Target, a DUF2481 domain-containing protein (possibly one domain of it): MAVMEITKSKARQREIISYIANNDVELEELLKLQKELNQLMNENTIEKQKTYWTKTFDRIVKKKKWPEITIREFADLRNAGLTCYAIAEHFKVSKAVVFNYTQRNKKEYYQIFDMNEYQKNKEIWND

Starting design, a 64-residue minibinder: SKDRIIAGYLYVAKLAGNKKLLELVKEMLEELEAGDDKAFAETLKDTKRSFYSSGLSKYQKYVN

The predicted pose of the binder on its target:
């Protein structure tokens, strides 16, 4: 099945929700519509995640490789809402490498990292 | 997301045949469509209260 454009996907999602809300829908049809709705929502979330991560890396670290980033840039990625998993995946390093980097630089990192900013920005893509 | 929240409670309302929960879900949908975030949040509080007071915990997986 081809991935539907975000705008059309949202419109179909709203159509399904409204239809279920306003009609007596038999169980078999309800389950079918629920599956379609879940699929559309999950596909849209994946695209939103990939778009946001790509733009954020391009903005903050551009084409730098793992050894070239500063702890300031790392913290900026975190404050922009990116998980340590997203960072490890982008730079093709293990989660342990990212954890150790954080620990070696913890004094400066925790002066820059803001949990509230992280969580607010994470909601942009973690829908 | 608000759409996922609505979808979860909507499914529960339909599976359980709970008319009160369904009306709250419809209200949330109207508030979502109007862009009224404050009203949506208040209706969501009522929806959660109704969900738990109606003994629907077996459906918790749909609203996580």
């Amino acid at each position: 099945m081809a991935v539907m454009e975000i705008t059309k996907s949202k419109a179909r999602q709203r159509e399904i929700i409204s239809y279920i809300a306003n009609n007596d829908v038999e169980l078999e049809e309800l389950l079918k519509l629920q599956k379609e709705l879940n699929q559309l929502m999950n596909e849209n979330t994946i695209e939103k995640q990939k778009t946001y991560w790509t733009k954020t890396f391009d903005r903050i670290v551009k084409k730098k490789k793992w050894p070239e980033i500063t702890i300031r840039e790392f913290a900026d990625l975190r404050n922009a809402g990116l998980t340590c998993y997203a960072i490890a995946e982008h730079f093709k390093v293990s989660k342990a490498v990212v954890f150790n980097y954080t620990q070696r630089n913890k004094k400066e990192y925790y002066q820059i990292f803001d949990m509230n900013e992280y969580q607010k920005n994470k909601e942009i893509w973690n829908d | 997301s608000k759409d996922r929240i609505i979808a979860g409670y909507l499914y529960v309302a339909k599976l359980a045949g709970n008319k009160k929960l369904l009306e709250l879900v419809k209200e949330m949908l109207e508030e979502l469509e109007a862009g009224d975030d404050k009203a949506f949040a208040e209706t969501l509080k009522d929806t959660k209260r109704s969900f738990y007071s109606s003994g629907l915990s077996k459906y918790q997986k749909y609203v996580n």

The site was mostly helical. It included a charged patch at target K10 and R14, a largely hydrophobic stretch through I17, I20, A21, L30 and M41, and the C-terminal segment out to D127. The binder met it mainly with its first two helices. All structures and outcomes here were predicted by a model, and none was tested experimentally.

## Step 1: D3→E, L32→I

The binder with D3→E and L32→I was predicted to roughly match the reference, which remained the starting design. The longer E3 kept the salt bridge to target R14 and also reached K10 and I17, while I32 rested against R14 as leucine had. The added contacts brought no clear benefit.

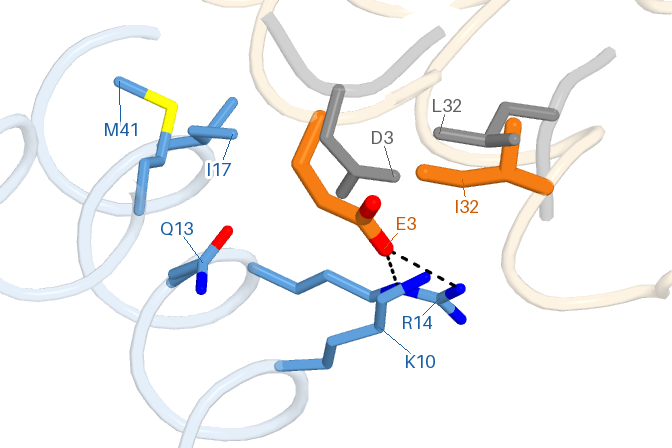
D3→E and L32→I near target K10, R14 and I17, with old side chains gray, new ones orange and target residues blue. Only one of the repeated predictions is pictured each time, with dashes for its possible hydrogen bonds; the text follows the consensus of the predictions, so the two can differ.

## Step 2: R4→V, Y11→N

The R4→V and Y11→N changes seemed to hurt predicted binding. Binder R4 had hydrogen-bonded to target N42, T45 and the backbones of M41 and D127; valine merely lay against M41. N11 hydrogen-bonded to target Q34 but lost the ring's contact with L30 and L31. Either loss could have been responsible.

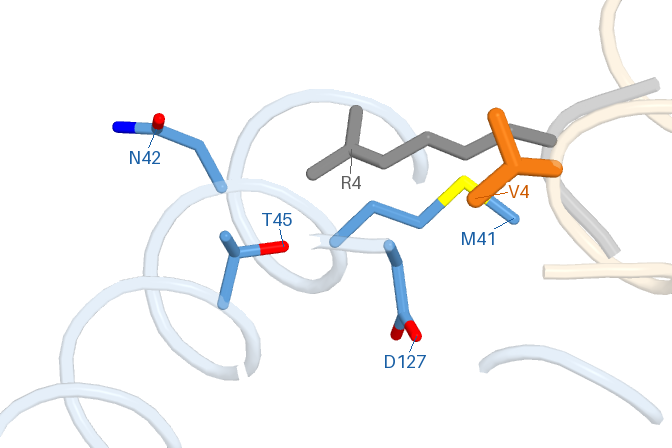
R4→V beside target M41, N42, T45 and D127.

## Step 3: K14→T, L22→F

With K14→T and L22→F, predicted affinity fell far below the reference. The model could not place this binder reliably, so its new contacts were unknown. Binder K14 had lain along target I20 and L30 and hydrogen-bonded to the I20 and N23 backbones, a reach threonine probably lacked. Binder L22 had only grazed target A21.

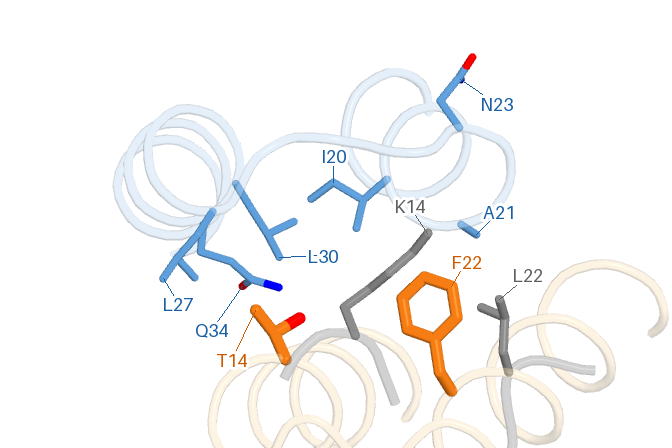
K14→T and L22→F near target I20, A21, N23 and L30.

## Step 4: E30→K, L32→V

For E30→K and L32→V, the model expected binding to hold about level, and the reference stayed. Binder position 30 had no lasting target contact with either charge. The smaller V32 only brushed target R14, suggesting that leucine's contact there mattered little.

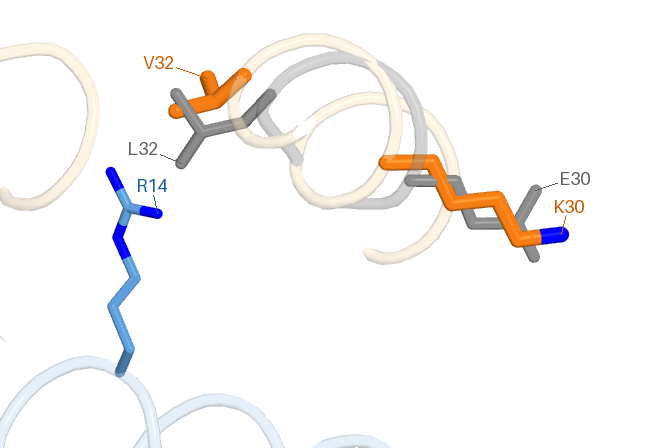
L32→V and E30→K, with target R14.

## Step 5: Y11→F, L29→F, L32→A

Judged against the reference, the variant with Y11→F, L29→F and L32→A had a firmer predicted hold, and it became the new reference. F11 kept target L30, L31 and Q34, so the hydroxyl appeared dispensable. Binder L29 had touched only target I17, whereas F29 spread across R14, I17 and S18. A32 let go of R14, and binder K2 gained a salt bridge to target E123. The broader ring at 29 was a plausible contributor, but no variant isolated it.

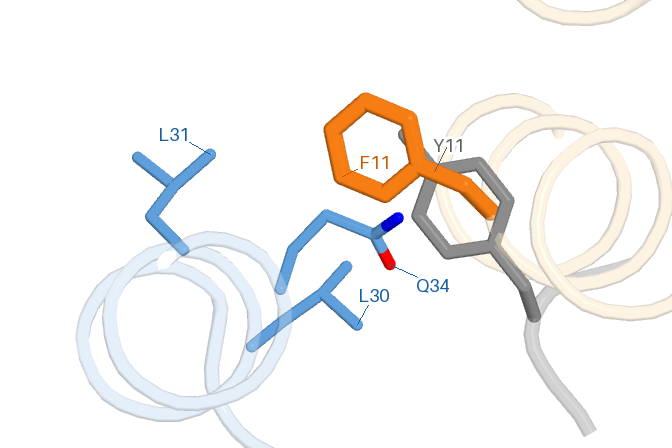
Y11→F against target L30, L31 and Q34.

## Step 6: K2→I, K26→E, F29→V

The binder with K2→I, K26→E and F29→V was predicted to underperform the reference. I2 lost the salt bridge to target E123, and E26 all but left target A21. V29, apparently too short, no longer reached target R14, I17 or S18.

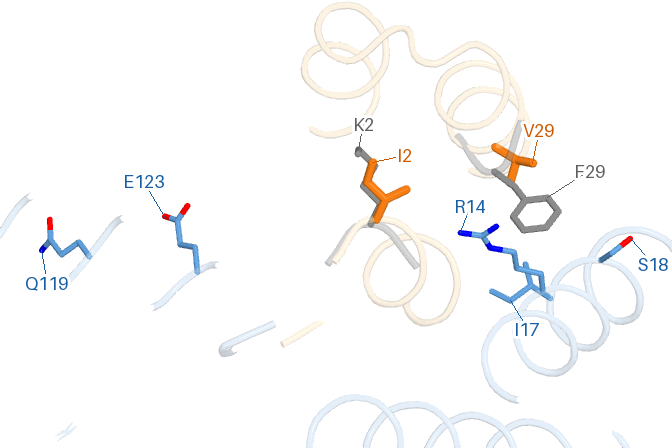
F29→V and K2→I near target R14, I17, S18 and E123.

## Step 7: S1→E, L10→A, K26→R

The S1→E, L10→A and K26→R changes seemed to hurt predicted binding badly. Binder L10 had nestled among target I17, I20 and A21, while alanine just skimmed I20. E1 traded target D127 for a salt bridge to K10, R26 added a hydrogen bond to the target A21 backbone, and binder K2 lost target E123. The new polar bonds probably could not offset these losses, especially the hydrophobic burial.

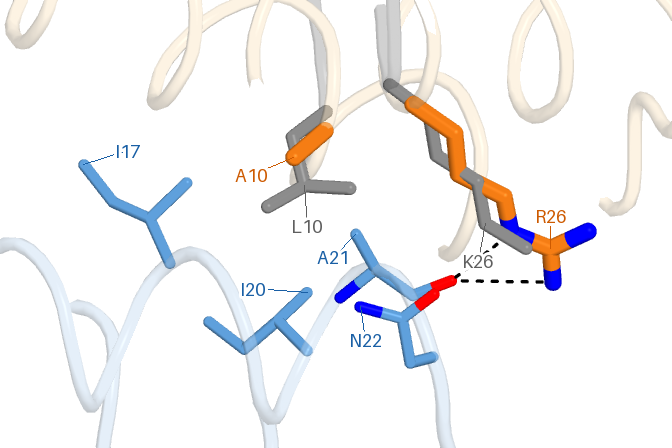
K26→R and L10→A near target I17, I20, A21 and N22.

## Step 8: K2→L, F11→D

With K2→L and F11→D, predicted affinity dropped sharply from the reference. L2 could not pair with target E123. Like asparagine earlier, D11 hydrogen-bonded to target Q34 but left L30 and L31, and a charge beside those leucines was likely unfavorable.

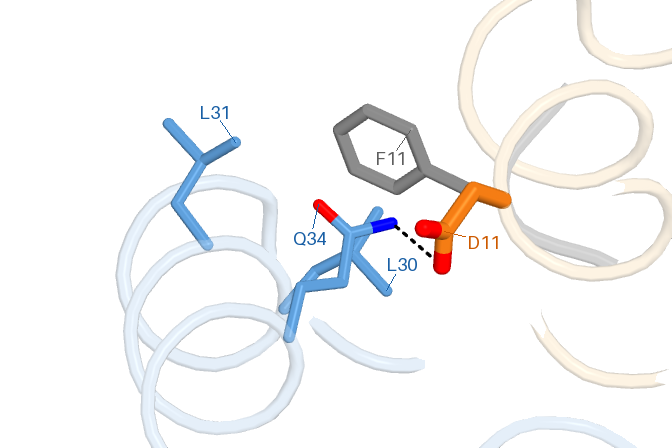
F11→D beside target L30, L31 and Q34.

## Step 9: F11→Q, K14→W, D36→L

For F11→Q, K14→W and D36→L, the model expected binding to fall steeply, and it found no trustworthy arrangement of the complex. The mutations removed the ring that covered target L30 and L31 and the amine that bonded to the target I20 and N23 backbones. Binder D36 had been only marginally in touch with target N116, making it a less obvious cause.

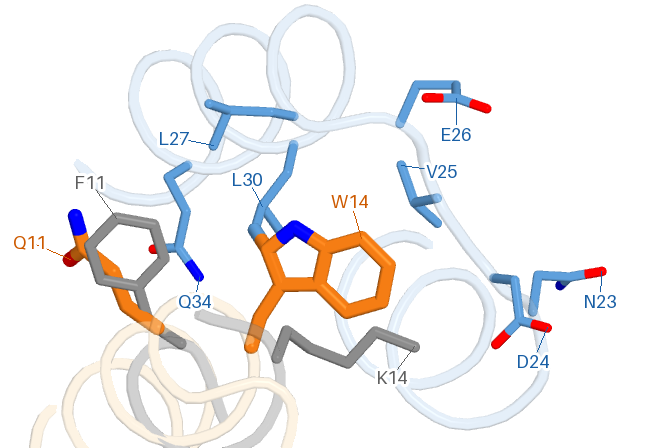
K14→W and F11→Q near target N23, L27, L30 and Q34.

## Step 10: S1→R, R4→H, L22→F

Judged against the reference, the variant with S1→R, R4→H and L22→F had a far looser predicted hold, and its position on the target was uncertain. Binder S1 had sat against target D127. Histidine probably could not reproduce arginine's bonds to target M41 and N42. L22→F, next to target A21, had also been in the unplaced design of step 3, but was never tried alone.

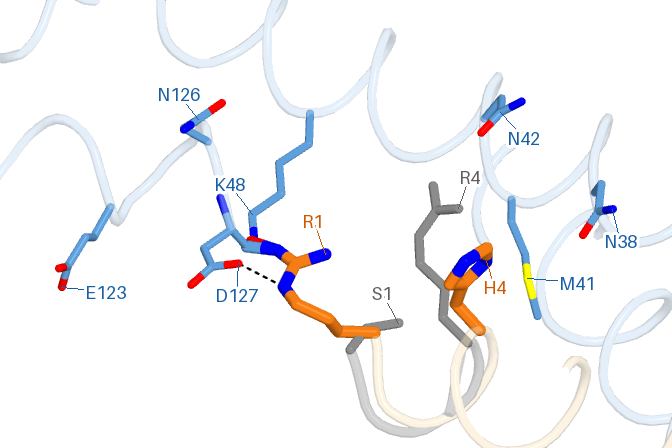
R4→H and S1→R near target M41, N42, E123 and D127.

## Step 11: R4→L, A34→Y, D37→L

The binder with R4→L, A34→Y and D37→L was predicted to underperform the reference by a wide margin. No dependable binding mode emerged. Leucine side chains could make neither R4's hydrogen bonds to target M41 and N42 nor D37's to target Q119. Y34 added bulk where alanine had been just within reach of target N116.

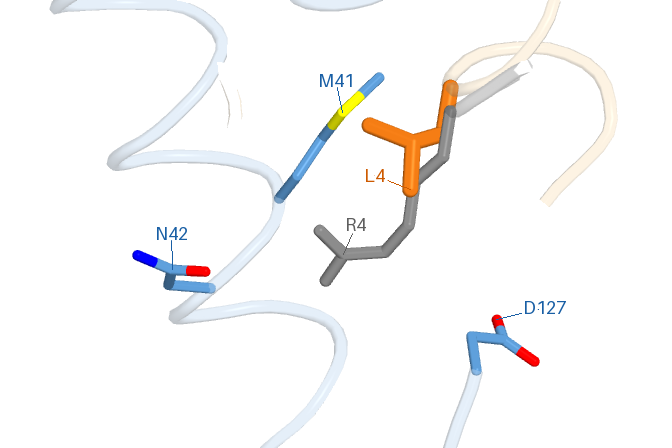
R4→L near target M41, N42 and D127.

## Step 12: K2→Q, K14→L

The K2→Q and K14→L changes seemed to do serious harm to predicted binding. L14 still contacted target I20 and L30 but could not hydrogen-bond to the I20 and N23 backbones, and neutral Q2 lost target E123. Hydrophobic contact alone may have been insufficient at binder position 14, though the two effects could not be separated.

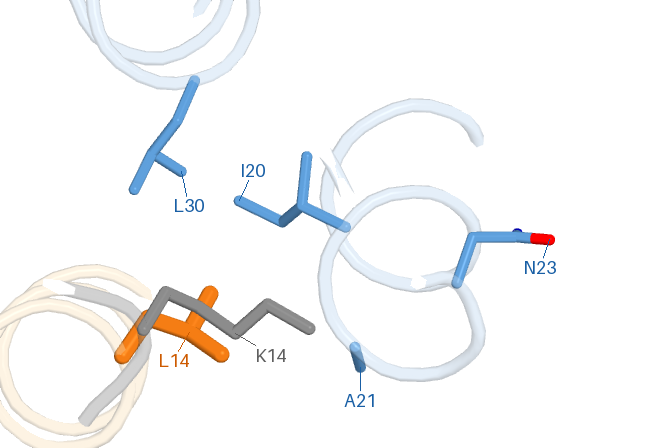
K14→L beside target I20, A21, N23 and L30.

## Step 13: R4→Q, F11→I, L21→A

With R4→Q, F11→I and L21→A, predicted affinity was much diminished versus the reference. Q4 touched target M41 without arginine's hydrogen bonds. I11 kept only target Q34, suggesting that reaching L30 and L31 took size as well as hydrophobicity. Binder position 21 was off the interface before and after, and binder K2 lost target E123.

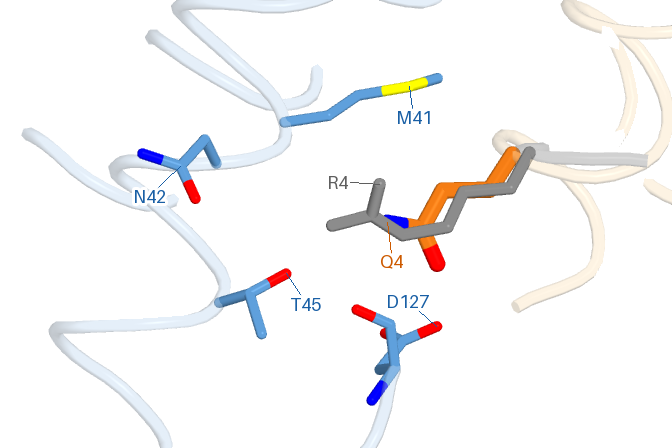
R4→Q near target M41, N42, T45 and D127.

## Step 14: K2→R, D37→S

For K2→R and D37→S, the model expected binding to rise, and both were carried into a new reference. R2 kept the salt bridge to target E123 and added a hydrogen bond to the Q119 backbone. S37 stayed against target Q119 but gave up aspartate's hydrogen bond. Binder S1 and D3 also gained hydrogen bonds to target E123. Arginine's longer reach and extra donors may have anchored the binder's N-terminus, although neither mutation was tried alone.

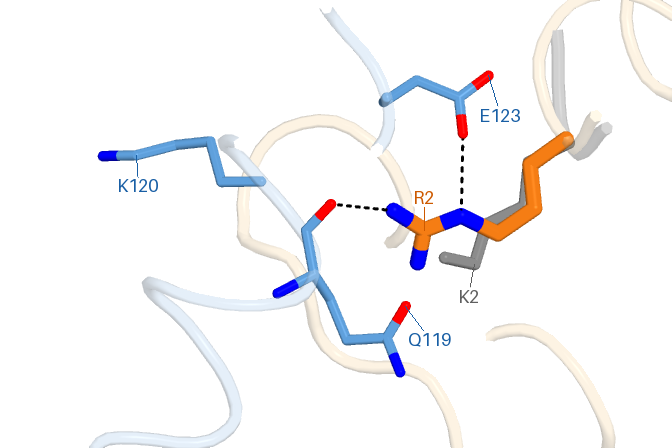
K2→R beside target Q119, K120 and E123.

## Step 15: D3→R, R4→Y, F29→W

Judged against the reference, the variant with D3→R, R4→Y and F29→W had a much looser predicted hold. R3 hydrogen-bonded to target Q13 but replaced salt bridges to K10 and R14 with a likely repulsion from R14. Y4 kept target M41 and N42 but lost the backbone bonds to M41 and D127. W29 stayed on target R14 and I17 and left S18.

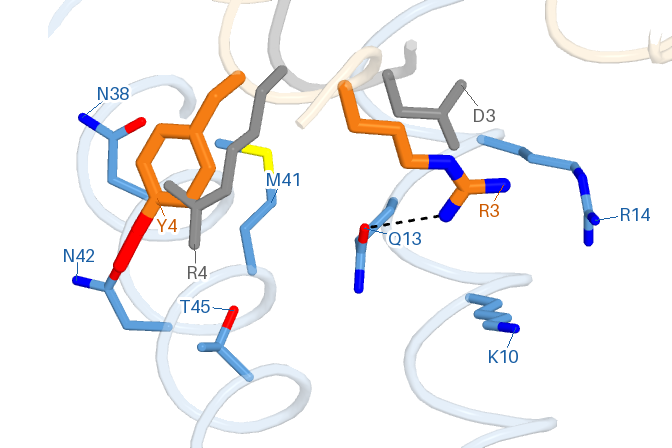
D3→R and R4→Y near target K10, Q13, R14, M41 and N42.

## Step 16: S1→Y, D3→W, E33→Y

The binder with S1→Y, D3→W and E33→Y was predicted to fall well short of the reference. W3 lay against target R14 and I17 but forfeited the salt bridges, probably a major cost. Y1 swapped a hydrogen bond to target E123 for a backbone one with D127, which binder R4 no longer contacted. Y33 lost glutamate's faint contacts with target R14 and K120.

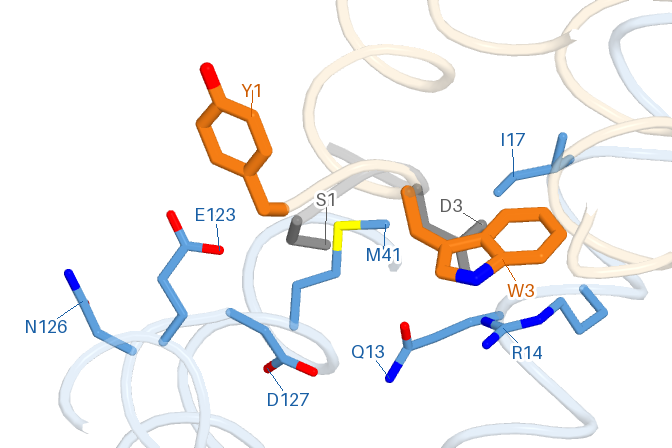
D3→W and S1→Y near target R14, I17, E123 and D127.

## The final design and what the target favored

The best design came from step 14. It carried K2→R, Y11→F, L29→F, L32→A and D37→S, and was predicted to bind far better than the start, with a confidently modelled interface.

Final design: SRDRIIAGYLFVAKLAGNKKLLELVKEMFEEAEAGDSKAFAETLKDTKRSFYSSGLSKYQKYVN

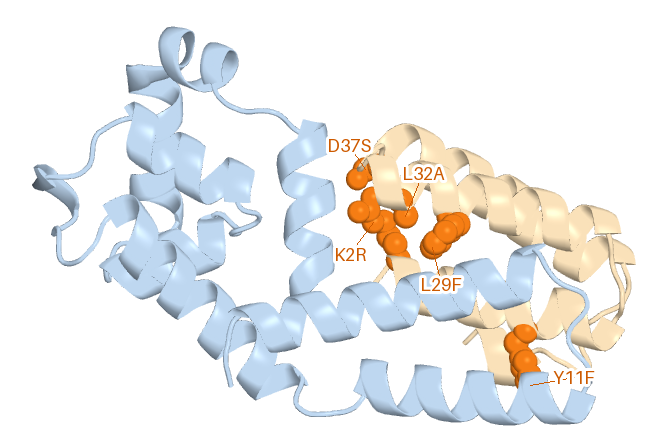
The final complex, with the target pale blue, the binder pale orange and side chains that differ from the start as orange spheres.

Because mutations always came in groups, the role of each position was an inference. The predictions favored a hydrophobic center: binder L10 against target I17, I20 and A21, an aromatic ring at binder 11 over target L30 and L31, and phenylalanine at binder 29 across target R14, I17 and S18.

Around it, they favored a positive residue at binder 2 for target E123, with arginine in the best design, and an acid at binder 3 for target K10 and R14. They also favored binder R4 for target M41, N42 and D127, and binder K14 for the target I20 and N23 backbones. Binder positions 30 and 32 appeared tolerant.

The predictions argued against shrinking the central hydrophobic residues, making binder position 11 polar, removing or reversing the charges at 2 and 3, replacing R4 or K14 and, less certainly, placing phenylalanine at 22.